# Design review: a nanobody against the bacterial regulatory protein ArsR

Target sequence: MLEALLGTKNRELTLQYLLVFNEGYAREIAKYFDVSLPSIQNQLQHFEANGLALSKMSGRTKVYFLNPRYAFLEELTALLVKARSYYKPELKEKFEMQRKRPRRVGKPL

Starting nanobody, numbered sequentially along the chain: QLQLVESGGGLVQAGGSMRLSCAASRNADFGSMGWHRQAPGKQRELVAKIVGSFPLYADSVKGRFTISRDNTKNTVYLQMNSLKVEDTAVYYCAAGDTEKEAFYWGQGTQVTVSS

Folding the sequences together gives this model.
Amino acid sequence: MLEALLGTKNRELTLQYLLVFNEGYAREIAKYFDVSLPSIQNQLQHFEANGLALSKMSGRTKVYFLNPRYAFLEELTALLVKARSYYKPELKEKFEMQRKRPRRVGKPL
Amino acid sequence: QLQLVESGGGLVQAGGSMRLSCAASRNADFGSMGWHRQAPGKQRELVAKIVGSFPLYADSVKGRFTISRDNTKNTVYLQMNSLKVEDTAVYYCAAGDTEKEAFYWGQGTQVTVSS
């Protein structure tokens, strides 16, 4: 939906993941969307280098989250929410948690 | 050392209402606050979040749940109306601290909706 602005679909999906699930690491995000790990790593590194995302270490794993100090976070959120309203049902379902097995997304426990 | 503390969970009949509260253990500048839930055998899912002044809701709760913050922006509330058995879950508070540039989760509070 936002490829004209963001450049790639994977960049949009990565932002949606971090918005909806609050945090994530590269391998789980890549697996979640069935896309290449390097593509997701590149998006996360790009976001961190430019202040849109931050990371923390959880053991040996680098976990990313959207930067709460990012100046346009509210506007980006509104844009991402609007974009999701146009997703096909199959993609939209990925953000509504209909799975039977728990997925691990940087939880505090 | 900042902690988010949820309260207000418990047992309620279907069709009933419940209000959850979450307060920070000390004053902080939160750019976002919100609620997620995890039912047995399911992944943690978004319920509602405020980013700045912009609220967003999961489709499954839209029109039934209302998120709000107090004037200090250190407490977030979730008003849950027309509760369904499917709303049964552990509800977690979450907040992004702009000063510390960090993200925090609460320990969770159980909500059980009986038919």

All structures and outcomes described here were predicted by computation, and none was measured.

## Round 1: V51L

The CDR2 substitution V51L was predicted to destabilize the complex severely, so the starting nanobody remained the template, the best design so far. Binder V51 had rested against the target helix at L73, E74 and T77. With leucine, the nanobody could not be placed reliably, which suggests little room there for a longer side chain.

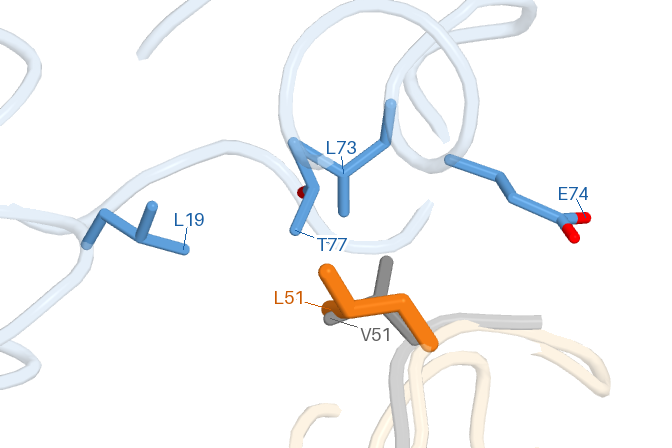
V51L overlaid on the template's pose, with the old side chain in gray, the new one in orange and target L19, L73, E74 and T77 in blue. Each close-up shows one of several predicted models, with close polar atoms joined by dashes; the discussion ignores those that don't recur across predictions.

## Round 2: V51N+T98Y

V51N in CDR2 with T98Y in CDR3 was far inferior by the score. N51 still touched target L73 and hydrogen-bonded to T77, while Y98 kept threonine's contact with target R69 but lost P68. The nanobody shifted, and the backbone of its S53 lost a hydrogen bond to target E74. Either substitution could have caused the movement.

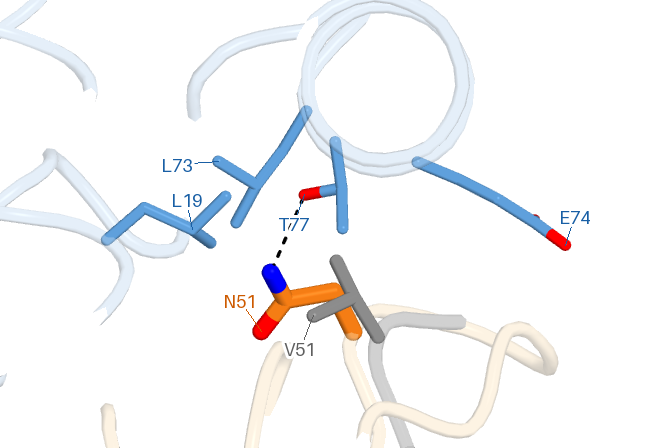
V51N beside target L19, L73, E74 and T77.

## Round 3: F54W+T98E

F54W+T98E was expected to be a much weaker binder. In CDR2, F54 had lain along target E74, T77, A78 and V81, while binder T98 had met the target loop at P68 and R69. The variant gave no trustworthy arrangement, so an oversized ring and a misplaced negative charge both remained possible causes.

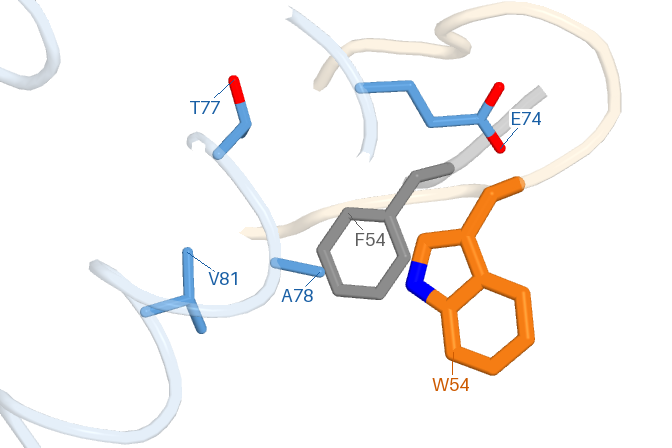
F54W with target E74, T77, A78 and V81.

## Round 4: V51R+F103W

Combining V51R with the CDR3 substitution F103W was predicted to be very harmful. Binder F103 had touched target N22 and F65, and V51 the helix around L73, but the new contacts could not be established. A long, charged arginine plausibly suited the valine's site poorly, although the larger ring at 103 may have contributed.

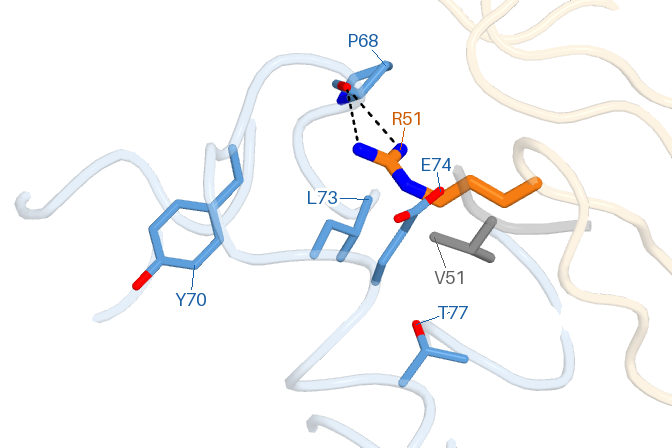
V51R near target P68, Y70, L73, E74 and T77.

## Round 5: L56T+F103D

L56T+F103D was predicted to diminish binding sharply. In the template, CDR2 residue L56 had leaned on target V81, and F103 on target N22 and F65. Making both smaller and more polar probably removed useful nonpolar surface, but the modelled complex was too uncertain to show which change mattered.

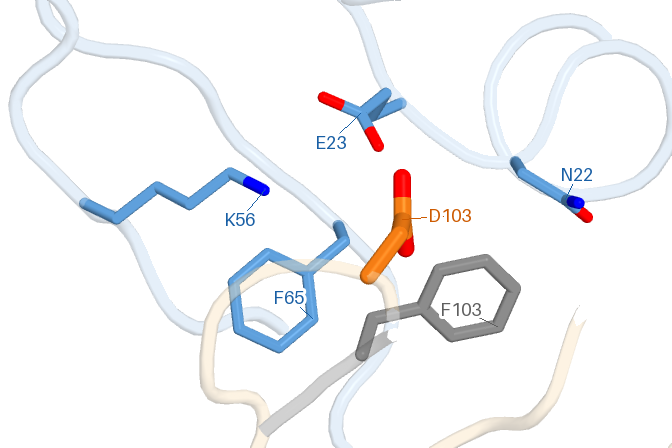
F103D overlaid on the template's pose, with target N22, E23, K56 and F65.

## Round 6: T98K

T98K was predicted to stabilize the complex, and the variant became the template. Lysine touched the same target residues as threonine, P68 and R69. Elsewhere, binder D59 gained contact with target E96, and binder V51 lost contact with target E74. These small changes did not clearly explain the gain, particularly with a positive charge added near an arginine. Lysine's long aliphatic stem may simply have fitted the loop better.

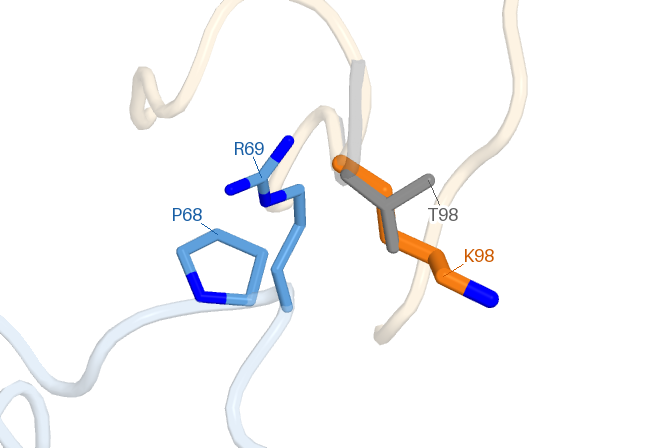
T98K against target P68 and R69.

## Round 7: S53D+F103N

S53D in CDR2 with F103N in CDR3 was predicted to boost binding, and both were carried forward. N103 kept the contact with target F65 and hydrogen-bonded to the backbone of N22, which a phenyl ring cannot do. The binder's framework residue H36 also came against target N22.

D53 kept its backbone hydrogen bond to target E74, but gave up serine's side-chain bond and put two negative charges close together. The chemistry looked more favorable at 103, though neither substitution was tested alone.

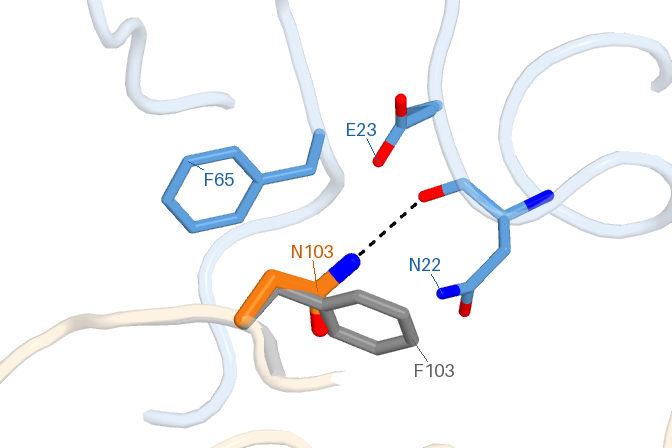
F103N with target N22, E23 and F65.

## Round 8: K98T

The reversion K98T was predicted to be highly harmful, and lysine stayed. K98 had lain against target P68 and R69, whereas the threonine variant had no dependable placement. Because the starting nanobody had docked with threonine here, the substitutions at 53 and 103 may have increased its reliance on lysine.

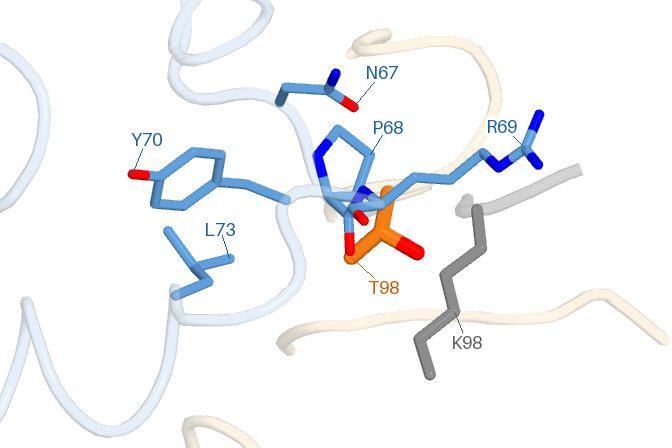
K98T overlaid on the template's pose, with target N67, P68, R69, Y70 and L73.

## Round 9: F54Y

F54Y was predicted to be harmless but brought no clear gain, so the template kept phenylalanine. Tyrosine preserved the backbone hydrogen bond to target E74 and the ring's contacts with E74, T77, A78 and V81. Binder E45 gained a hydrogen bond to the backbone of target M97, to little apparent effect. The helix surface seemed to accept either six-membered ring.

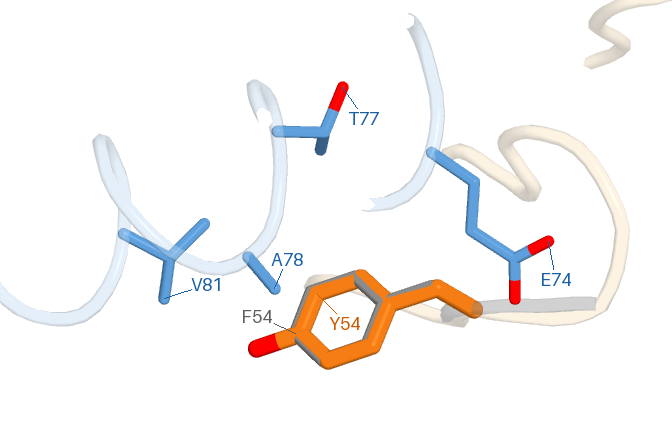
F54Y along target E74, T77, A78 and V81.

## Round 10: K98Y+E101W

By the score, the CDR3 pair K98Y+E101W was far inferior to the template. Binder E101 had touched target L54 and formed a salt bridge with R69, which binder K98 also contacted. The variant could not be positioned with confidence. Losing the charge pair and crowding the target loop with two rings were both plausible reasons.

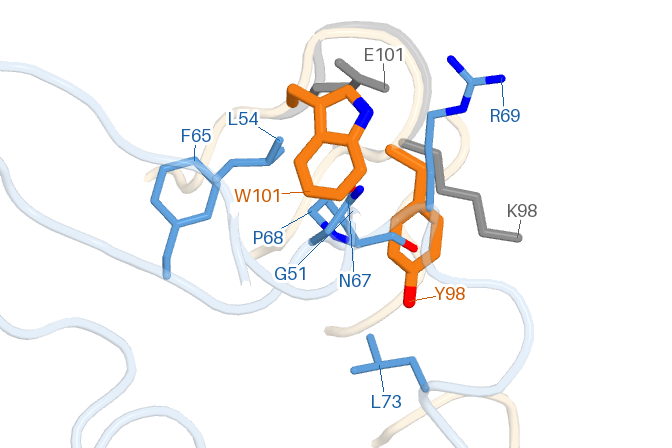
K98Y+E101W overlaid on the template's pose, with target G51, L54, F65, N67, P68, R69 and L73.

## Round 11: K49Y+V51K

Together, the CDR2 substitutions K49Y+V51K were predicted to destabilize the complex greatly. Binder K49 had hydrogen-bonded to target N22 and the backbone of L19, while V51 had sat against target L73 and T77. No reliable complex emerged. Tyrosine probably could not reproduce the amine's bonds, and lysine at 51 brought length and charge to a largely nonpolar contact.

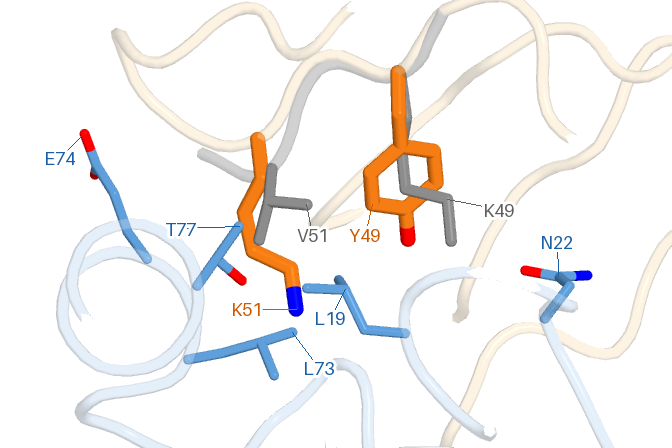
K49Y+V51K overlaid on the template's pose, with target L19, N22, L73, E74 and T77.

## Round 12: V51L+F54T

A much weaker binder was expected from V51L+F54T. L51 touched target E74 and T77 but no longer L73. T54 hydrogen-bonded to target E74, yet lost the ring's whole footprint along the helix. The backbone hydrogen bonds from binder D53 to target E74 and from binder D59 to target E96 also disappeared. The new polar contact apparently could not compensate for these losses.

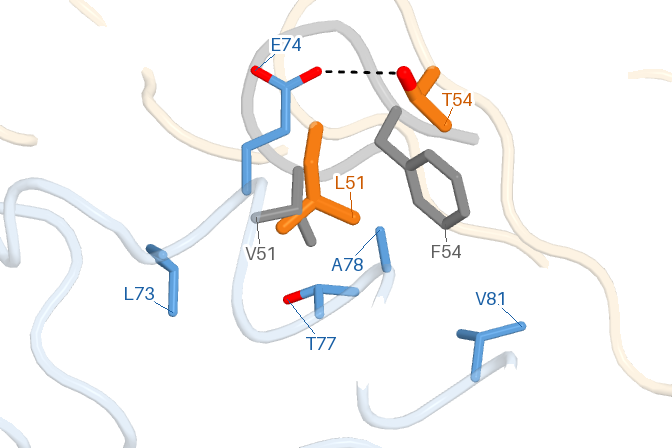
V51L+F54T beside target L73, E74, T77, A78 and V81.

## Round 13: F54Y+N103D

F54Y+N103D was predicted to diminish binding greatly, and its docking was uncertain. F54Y alone had been neutral on this template, which pointed to N103D or to the combination. Binder N103 had hydrogen-bonded to the backbone of target N22. Aspartate lacks the amide's donor group and would bring negative charge near target E23, which might also have mattered in round 5.

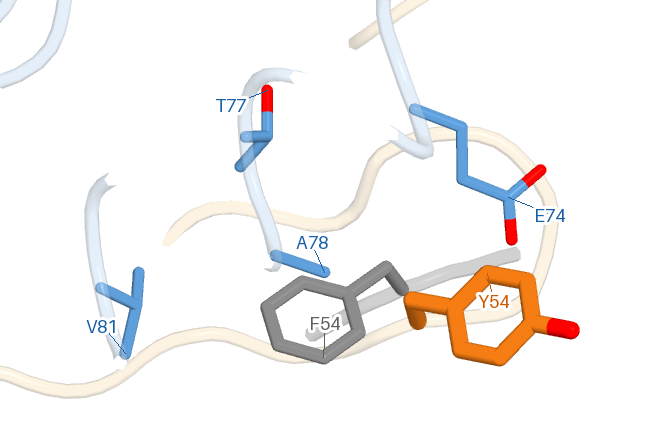
F54Y overlaid on the template's pose, with target E74, T77, A78 and V81.

## Round 14: K49T+F54W

The pair K49T+F54W was predicted to be severely harmful and left no credible model of the interface. Threonine was probably too short to reach target L19 and N22 as lysine had, and tryptophan may have overfilled the phenylalanine's site around target T77 and A78. Tryptophan had also appeared in round 3, but was not isolated in either round.

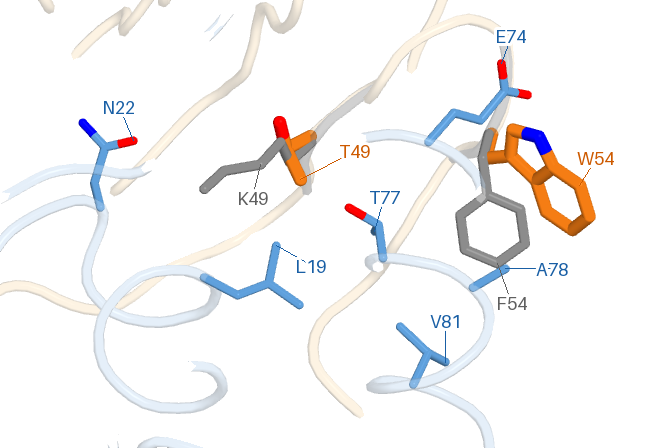
K49T+F54W overlaid on the template's pose, with target L19, N22, E74, T77, A78 and V81.

## Round 15: D53K+F54K

D53K+F54K came out far inferior by the score. Binder D53 had sat close to the like-charged target E74, so lysine might have seemed a natural partner. However, the variant also lost the F54 ring that covered the helix, and its position could not be resolved. Any benefit from the charge reversal may have been outweighed by that loss.

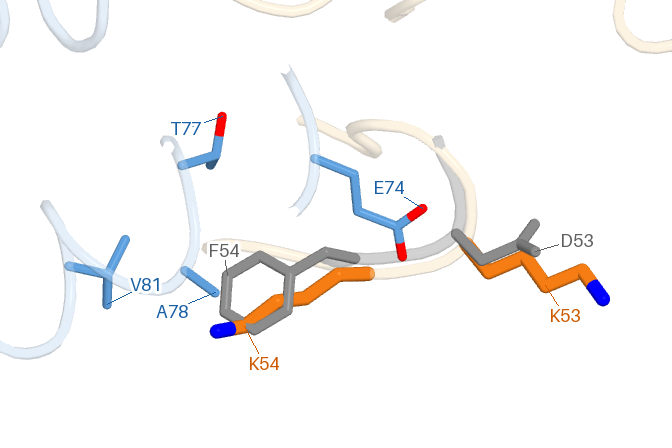
D53K+F54K overlaid on the template's pose, with target E74, T77, A78 and V81.

## Round 16: K98F

K98F was predicted to destabilize the complex strongly. Lysine had contacted target P68 and R69, but no dependable contacts could be assigned to phenylalanine. As with tyrosine in rounds 2 and 10, a ring at 98 accompanied a large decline, this time on its own. The site appeared to need lysine's flexibility or charge more than hydrophobic bulk.

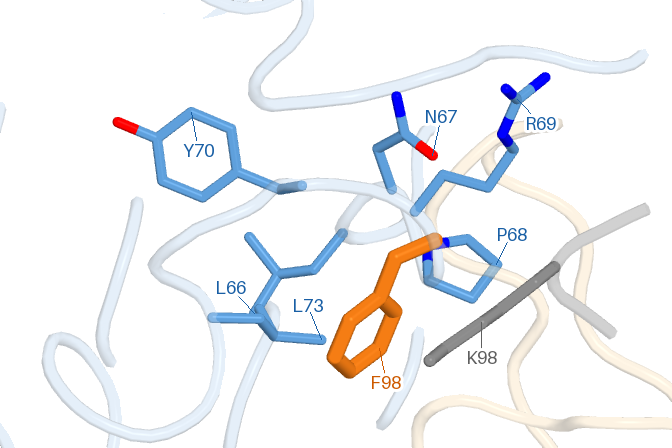
K98F overlaid on the template's pose, with target L66, N67, P68, R69, Y70 and L73.

## Round 17: S32Y+A102E

With S32Y in CDR1 and A102E in CDR3, the nanobody was expected to be a stronger binder, and it became the template. S32 had made no consistent contact, whereas Y32 reached target P68 and L73 and hydrogen-bonded to the backbone of L66. Tyrosine suits such a site, offering a ring for nonpolar side chains and a hydroxyl for exposed backbone.

Binder A102 had only grazed target F65 and P68, while E102 formed a salt bridge with target K56 on a strand. Binder N103 also gained hydrogen bonds to target N22 and E23. This round did not separate the two substitutions.

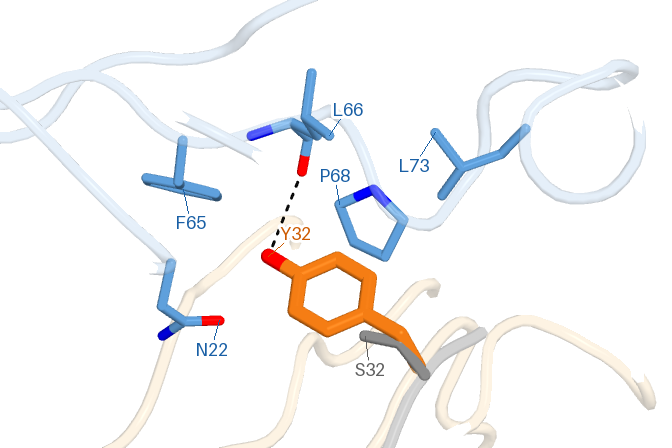
S32Y among target N22, F65, L66, P68 and L73.

## Round 18: E101D+N103T

E101D+N103T was predicted to diminish binding and was not kept. D101 retained the contact with target L54 and the salt bridge to R69, but no longer lay against that arginine. T103 kept hydrogen bonds to target N22 and K56 and the contact with F65, but lost the bonds to E23 and the N22 backbone. Shorter reach at either position could explain the decline, despite a new contact between binder Y32 and target L66.

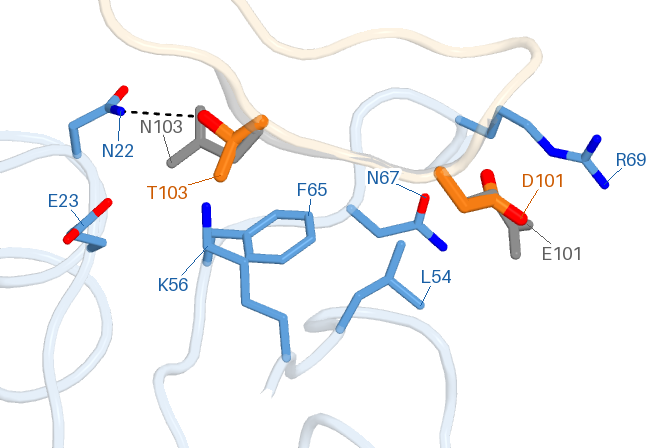
E101D+N103T with target N22, E23, L54, K56, F65, N67 and R69.

## Round 19: E102R

E102R was level with the template by the score, so glutamate stayed. Arginine lost the salt bridge to target K56 and only brushed F65. Binder N103 lost its hydrogen bonds to target N22 and bonded to K56 through its side chain instead of its backbone, while binder Y32 gained contact with target L66. The salt bridge therefore seemed dispensable, or else these rearrangements made up for it.

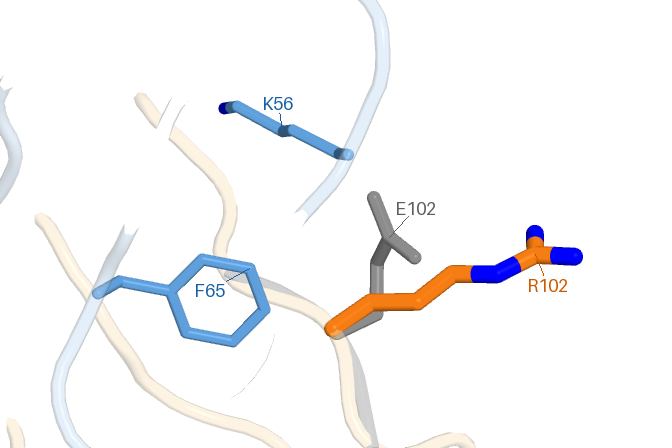
E102R near target K56 and F65.

## The final design: S32Y+S53D+T98K+A102E+F103N

The template from round 17 was the best design overall. It was far superior to the starting nanobody by the score, and its interface was predicted with confidence.

Final sequence: QLQLVESGGGLVQAGGSMRLSCAASRNADFGYMGWHRQAPGKQRELVAKIVGDFPLYADSVKGRFTISRDNTKNTVYLQMNSLKVEDTAVYYCAAGDKEKEENYWGQGTQVTVSS

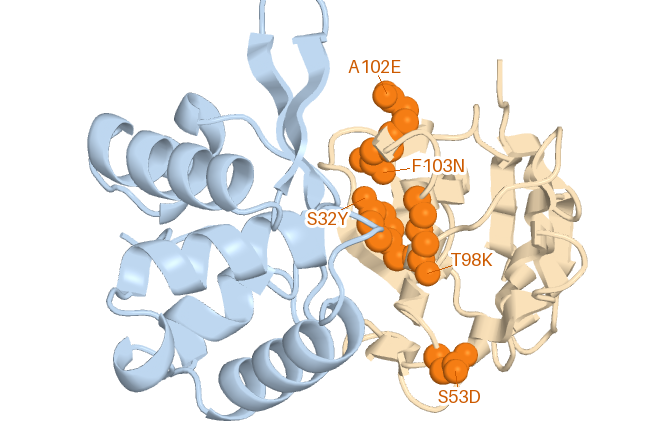
The whole final complex, with the target in pale blue, the binder in pale orange and the side chains that differ from the start as orange spheres.

## What ArsR wants from a binder

Along the target helix from L73 to V81, the predictions favored a compact valine at binder position 51 and phenylalanine or tyrosine at 54, with L56 alongside. At the target's L66 to R69 loop, they favored binder Y32, K98 and E101, of which K98 had the clearest support from single substitutions.

Around target L19 to E23, the preferred designs offered hydrogen-bond donors through binder K49 and N103, with further contacts from the untested framework residues H36, L46 and W105. Binder position 102 accepted either charge, and D53 was tolerated beside target E74 without being shown to help.

The predictions argued against leucine at binder position 51 and threonine or phenylalanine at 98. Less firmly, since the evidence came from paired substitutions, they disfavored polar or charged residues at 51; tryptophan, threonine or lysine at 54; aspartate or threonine at 103; and replacing K49 or E101.